# Fitting a minibinder to the rings and charges of P-II

The target surface on nitrogen regulatory protein P-II from Leptonema illini poses an awkward chemical problem. Exposed aromatic rings sit among lysines, arginines and glutamates, so a binder has to cover greasy patches while accommodating charges that would otherwise be surrounded by water.

The target sequence: MKKIEAYIRPFKLEELKKELLALGVSELRFFPVQEWSEVHVQEFYRGTVFEVDFVTRTVLMLLVEDEAVERVIRVIQNLCSTGSRQESGEGDGRVLVIPVEREVRL

The starting binder, 73 residues with three helices: GLGNVNYSRDDKEFLFDKAINLAVKALQTGDESDLRKAVDIVKESRELFEMVAKYLKTYYPKSLYELFMRVAQ

This is the structural model for those sequences.
């Protein structure tokens, strides 16, 4: 069994949720995070440019059986990857695959 | 008032994420001016505005959502 921890753009969350639930994923957790970045994001307001020194991501965490890992990763890549056409330190995010050594239910 | 501009999918994605970053900065700093900028980015599209509002309501304190809606009036 593996834990998948995906860091995605906030815009992608609702569609990804639908696709993962359609795959029969039994456990989904979501929360926003701020990733500190040296790459400043310029924001515009009334001719004034502001820089933001973080990128907001949505963290999605799920448990999957070993044989489902590649299928889940492919869905995440298809929905969340834009091909990195812009120079940015933020990018489209990333996916971690973490072995679950032991699960104890309370 | 909210506008009826139709953004491309790429523009919606970009503007959505920008608005979220500004709203989160406003929450972090307590500076309402960044929240006004987030509203200004999205108010030209009712669809985009509602998507951002739903996101803030879902994942952030209710007070941020309420302030976002108030600033938009």
């Amino acid at each position: 069994m593996k834990k998948i921890e995906a860091y995605i753009r906030p815009f992608k969350l609702e569609e990804l949720k639908k696709e993962l639930l359609a795959l029969g994923v039994s456990e989904l957790r979501f929360f926003p995070v701020q990733e500190w970045s040296e790459v400043h994001v310029q924001e515009f307001y009334r001719g004034t440019v502001f820089e933001v020194d973080f990128v907001t991501r949505t963290v999605l965490m799920l448990l999957v059986e070993d044989e489902a890992v590649e299928r889940v990763i492919r869905v995440i890549q298809n929905l969340c990857s834009t091909g990195s056409r812009q120079e940015s330190g933020e990018g489209d995010g990333r996916v971690l695959v973490i072995p679950v050594e032991r699960e104890v239910r309370l | 008032g909210l506008g009826n501009v139709n953004y491309s999918r790429d523009d919606k994605e970009f503007l959505f994420d920008k608005a979220i970053n500004l709203a989160v900065k406003a929450l972090q700093t307590g500076d309402e001016s960044d929240l006004r900028k987030a509203v200004d980015i999205v108010k030209e599209s009712r669809e985009l505005f509602e998507m951002v509002a739903k996101y803030l309501k879902t994942y952030y304190p209710k007070s941020l959502y309420e302030l976002f809606m108030r600033v938009a009036q």

All structures and binding outcomes here are computational estimates, and none has been measured. Each design is built on, and compared with, the best so far, which we call the working design.

## Around the target's P10 and F11

The first design, F16I+L22Q+I41A+Y55P, brings a predicted loss in affinity. Originally, the binder's F16 covers target P10 and F11, while its Y55 touches P10 and hydrogen-bonds to target T58. Binder I41 only grazes the target, and L22 has no lasting contact. The variant cannot be placed reliably. Losing the F16 ring or putting proline in helix 3 could be responsible, but the four swaps cannot be separated.

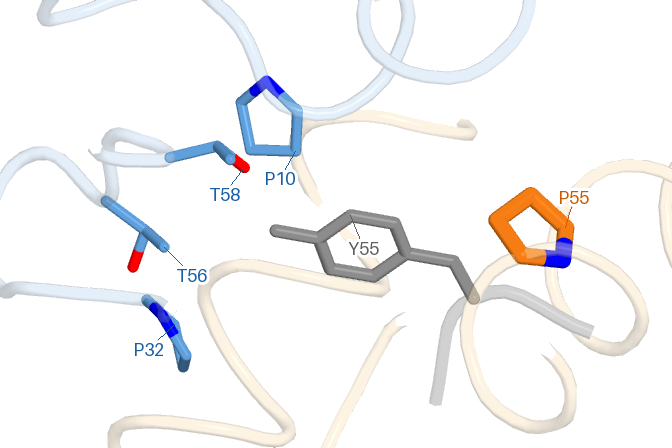
Y55P near target P10, P32, T56 and T58, with the old side chain gray, the new one orange and target residues blue. Here and below, any dashes link polar atoms that lie close in one sampled model; the discussion ignores those that don't recur across predictions.

Given D10E, the model expects essentially unaltered binding. The binder's aspartate just brushes target R85, and the longer glutamate finds no stable partner, so the aspartate stays.

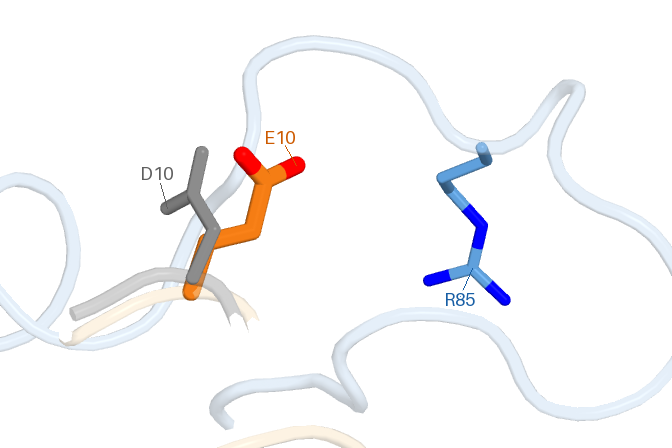
D10E with target R85.

Y59A is predicted to be binding-neutral. The binder's helix 3 tyrosine lies against target L13, F30 and P32, while alanine hardly reaches the last two. New contacts elsewhere, including binder L15 against target Y45, may compensate. With nothing gained overall, Y59 remains.

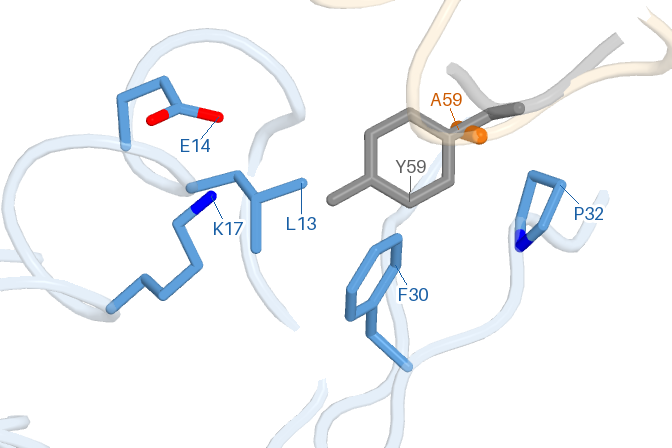
Y59A with target L13, E14, K17, F30 and P32.

In the I20L variant, modelled binding is about as strong as in the working design. Leucine keeps the contact with target T56 and also reaches P10, but the binder's D17 loses its hydrogen bond to the backbone of target F11. The exchanges appear to cancel, and the swap is dropped.

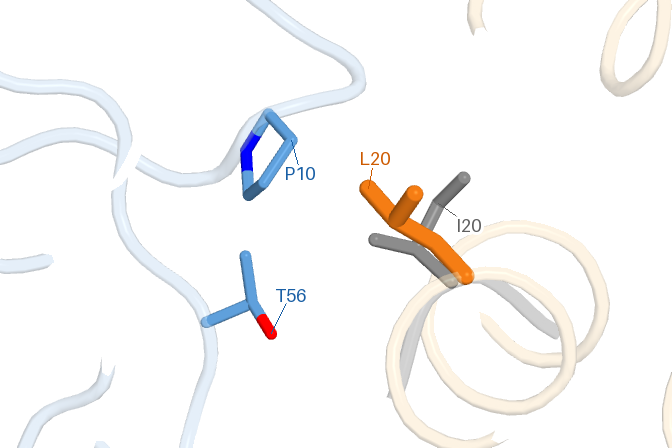
I20L with target P10 and T56.

If K12R is applied to the binder, predicted binding stays flat. Lysine rests against the ring of target F11, whereas arginine keeps the charge but only skims the ring. That contact seems to matter little, and the starting sequence stands.

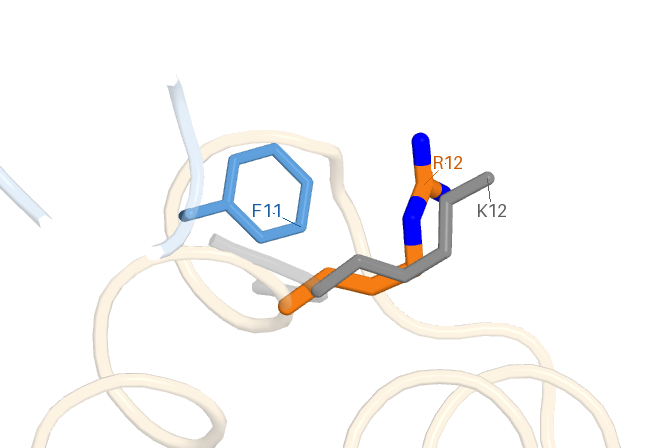
K12R with target F11.

## The target's strands at F50 and T56

K37V gives no real change in computed affinity. On binder helix 2, valine turns a glancing contact with target F50 into a closer nonpolar one. The chemistry suits the ring, but this extra contact does not earn the swap a place.

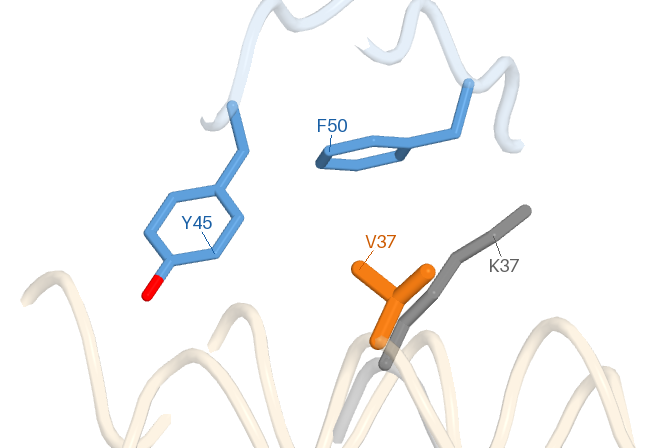
K37V with target Y45 and F50.

With N21T, the model expects improved binding. The binder's asparagine hydrogen-bonds to both the backbone and side chain of target T56, and threonine keeps only the backbone bond. The pose also shifts: binder I20 moves from target T56 to P10, Y59 gains a hydrogen bond to target E14, and V24 leaves target Q34 and F54. The shorter side chain may let the helices seat better, since the local bonds alone do not explain the gain. N21T enters the working design.

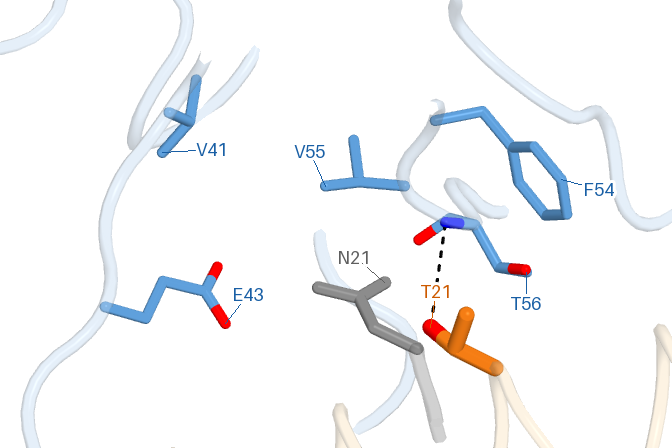
N21T with target V41, E43, F54, V55 and T56.

## Where helices 1 and 3 meet the target

Applied to this working design, D10E is predicted to be neutral. Glutamate again gives up the faint contact with target R85. The neighboring binder D11 gains a salt bridge to target R46, but that is not enough to carry the swap forward.

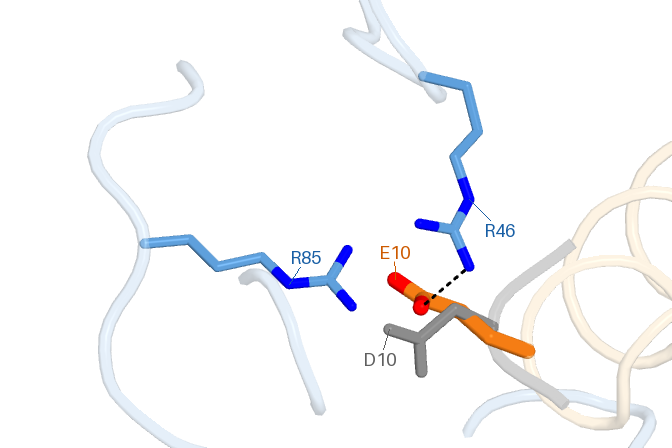
D10E with target R46 and R85.

In the F16S+K18V+M51F+Y59Q variant, predicted binding is weaker than in the working design. Beforehand, binder F16 and M51 both touch target F11, K18 leans on target F50, and Y59 hydrogen-bonds to target E14 and K17. No dependable binding pose emerges afterward. Stripping the ring from binder position 16 is a plausible cause, though any of the four could contribute.

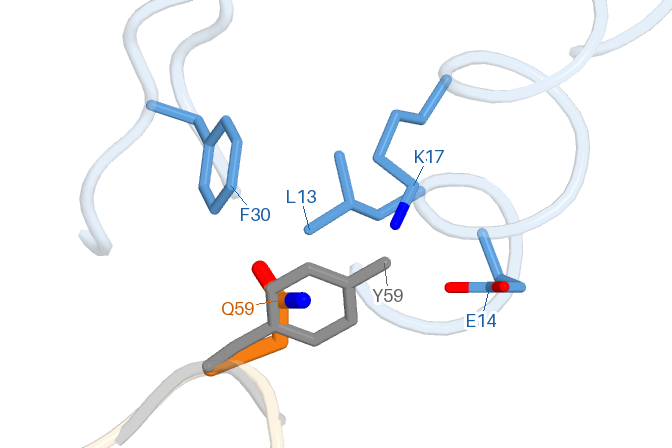
Y59Q, laid onto the earlier design's pose, with target L13, E14, K17 and F30.

If F16D is applied alone, predicted binding goes down. The model can no longer position the binder with confidence, and this time a single swap is responsible. Phenylalanine offers a broad nonpolar face to target P10 and F11. Aspartate probably fails both by leaving that patch uncovered and by bringing a charge where it has no partner.

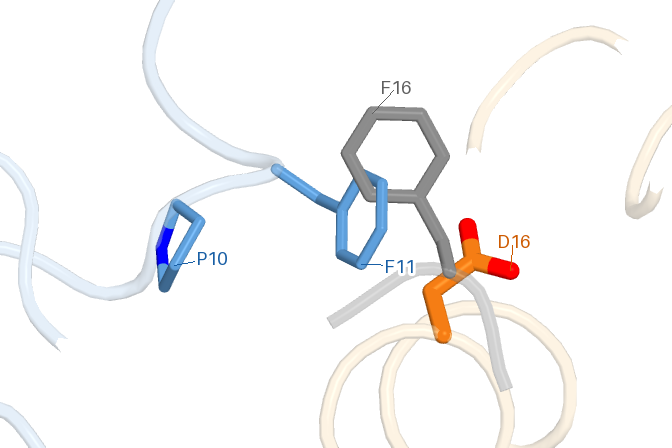
F16D with target P10 and F11.

D11N+E13Y+T21V+Y59W brings a large predicted loss in affinity. Tyrosine removes the charge that pairs binder E13 with target R9 and K12. Valine lacks the hydroxyl with which T21 bonds to target T56, and tryptophan replaces Y59's hydrogen-bonding ring with a bulkier one. Binder D11 has no regular partner at this stage. With no trustworthy structure for the variant, blame cannot be assigned.

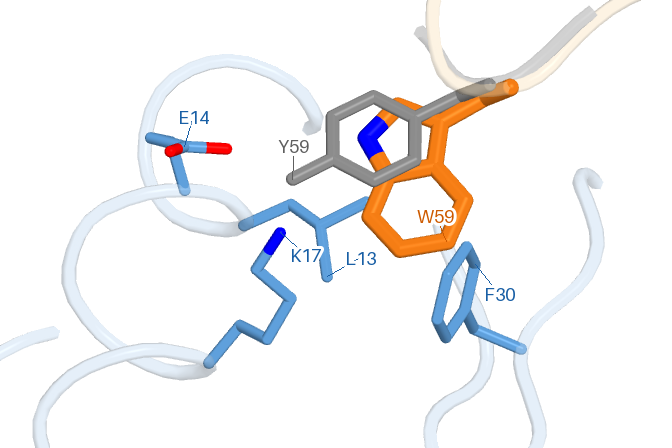
Y59W, laid onto the earlier design's pose, with target L13, E14, K17 and F30.

Given Y7L+D10A+E13N+L15A, the model expects much the same binding. Binder positions 7 and 15 largely let go of target Y45, and position 10 leaves R85. Asparagine at 13 still touches target F11 but forfeits the salt bridges to R9 and K12. Fresh contacts, such as binder F14 against target F44, may make up the difference, so those bridges appear dispensable in this setting. None of the swaps is kept.

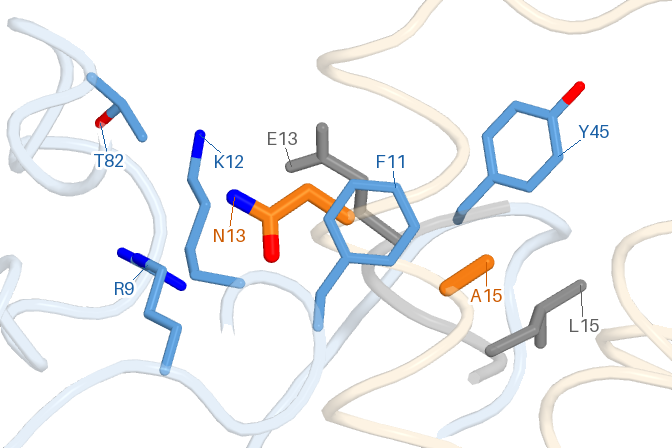
E13N and L15A with target R9, F11, K12, Y45 and T82.

Applied together, D10E+E32T+D34Q+Y55H is predicted to favor binding. Histidine keeps the tyrosine's contact with target L13 but loses P10 and the hydrogen bond to T58. Binder E10 just grazes target R85, and binder positions 32 and 34 have no consistent contact before or after. These contacts do not explain the gain. D10E was neutral alone, and the other swaps are not isolated, so all four join the working design as a group.

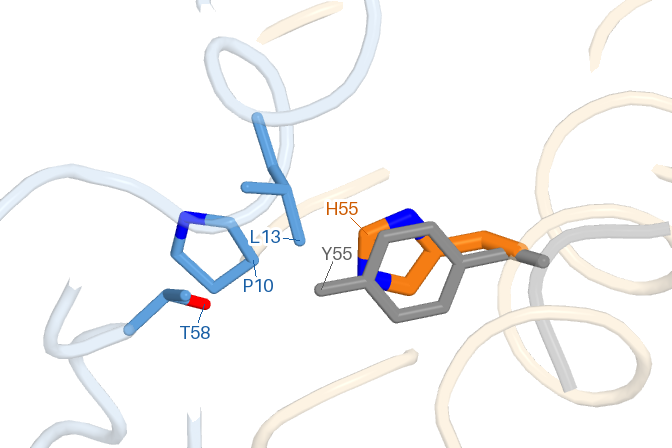
Y55H with target P10, L13 and T58.

## Along the target's E43, Y45 and F50

In the L15M+F16R+Q28N+I41L variant, modelled binding is far weaker than in the working design. The swaps alter binder L15 against target Y45, F16 over target P10 and F11, Q28's hydrogen bond to target Q34, and I41 at the edge of target F50. The resulting pose is too uncertain to read. Arginine on the nonpolar patch, near target R9, is a suspect in light of F16D, but it is not tested alone.

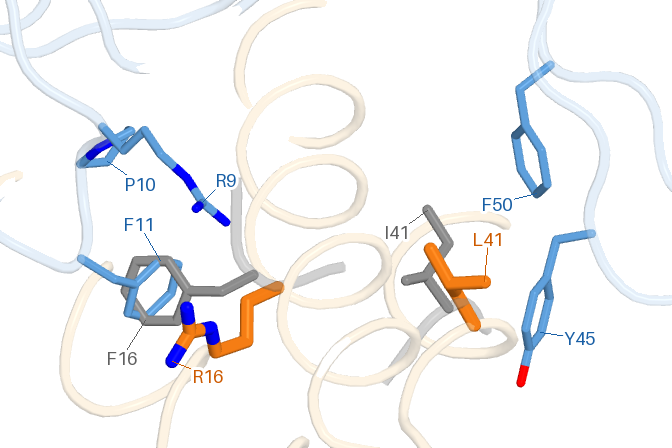
F16R and I41L with target R9, P10, F11, Y45 and F50.

If K18L is applied, predicted binding goes up sharply. The binder's lysine forms a salt bridge with target E43, while leucine nestles against both E43 and F50. Binder L22 now reaches F50 too, and I20 and T21 regain contacts with target T56. An exposed salt bridge often earns little because water competes for both charges, so covering the aromatic ring is probably the better bargain. K18L is carried forward.

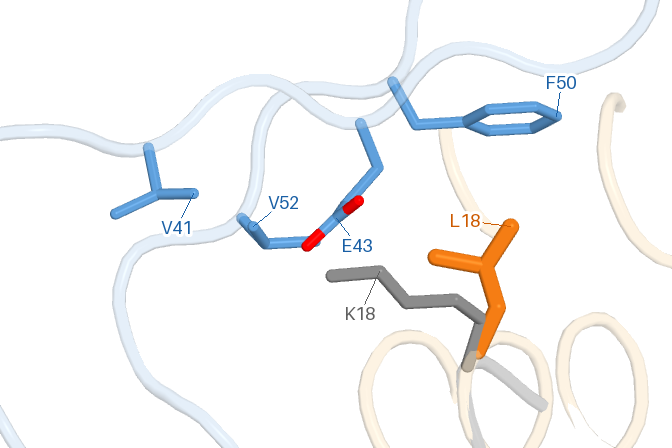
K18L with target V41, E43, F50 and V52.

F14K produces a large drop in computed affinity. The binder's phenylalanine lies against target E43 and Y45, but lysine abandons both and merely brushes target R9, a like charge. Binder D11 also loses its hold on Y45. The ring seems to support this whole corner of the interface, and a nearby glutamate does not make lysine a good substitute.

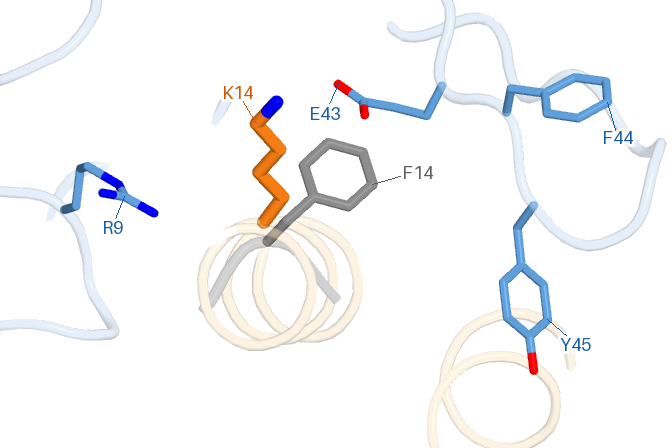
F14K with target R9, E43, F44 and Y45.

Given D11Q+E13D+L18W+M51L, the model expects greatly diminished binding. Glutamine loses binder D11's hydrogen bond to target Y45 and salt bridge to R46. The shorter aspartate at 13 no longer pairs with target R9 and K12, and leucine at 51 leaves target F11. Tryptophan at 18 keeps target F50 but trades E43 for V52. The pose shifts, and binder F14 comes off Y45. Several losses may add up, with no single swap shown to be the cause.

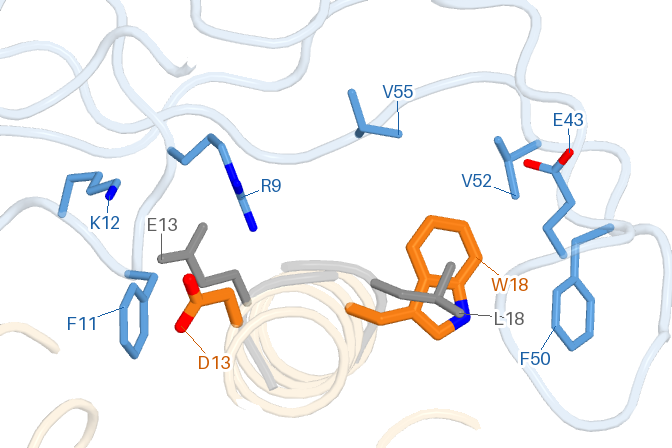
E13D and L18W with target R9, F11, K12, E43, F50, V52 and V55.

## The interface as a whole

The best design carries D10E+K18L+N21T+E32T+D34Q+Y55H. It has a confidently modelled interface and is predicted to bind far better than the start.

Its sequence: GLGNVNYSREDKEFLFDLAITLAVKALQTGDTSQLRKAVDIVKESRELFEMVAKHLKTYYPKSLYELFMRVAQ

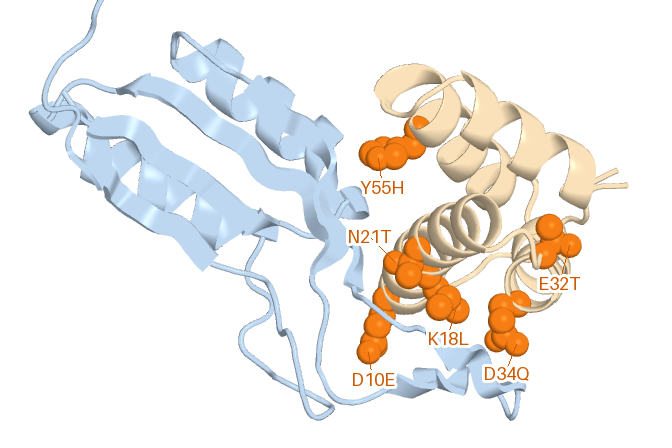
The final complex, with the target pale blue, the binder pale orange and side chains that differ from the start as orange spheres.

The predictions favor a binder whose first helix covers the target's exposed rings with nonpolar side chains. The clearest evidence is for phenylalanine at binder position 16 over target P10 and F11, phenylalanine at 14 against target E43 and Y45, and leucine at 18 beside target F50. At binder position 21, threonine is preferred to asparagine for meeting target T56.

Polar contacts surround this core in the final model. Binder D11 pairs with target R46, E13 with target R9 and K12, and D17 with target R9, though their individual worth is unproven. Helices 2 and 3 add contacts around target F50 and L13, and in the backgrounds tested, binder positions 37 and 59 tolerate smaller side chains.

The predictions argue against trading the rings at binder positions 14 and 16 for charged side chains, and against keeping a lysine at 18 for its salt bridge when leucine can cover the neighboring nonpolar surface.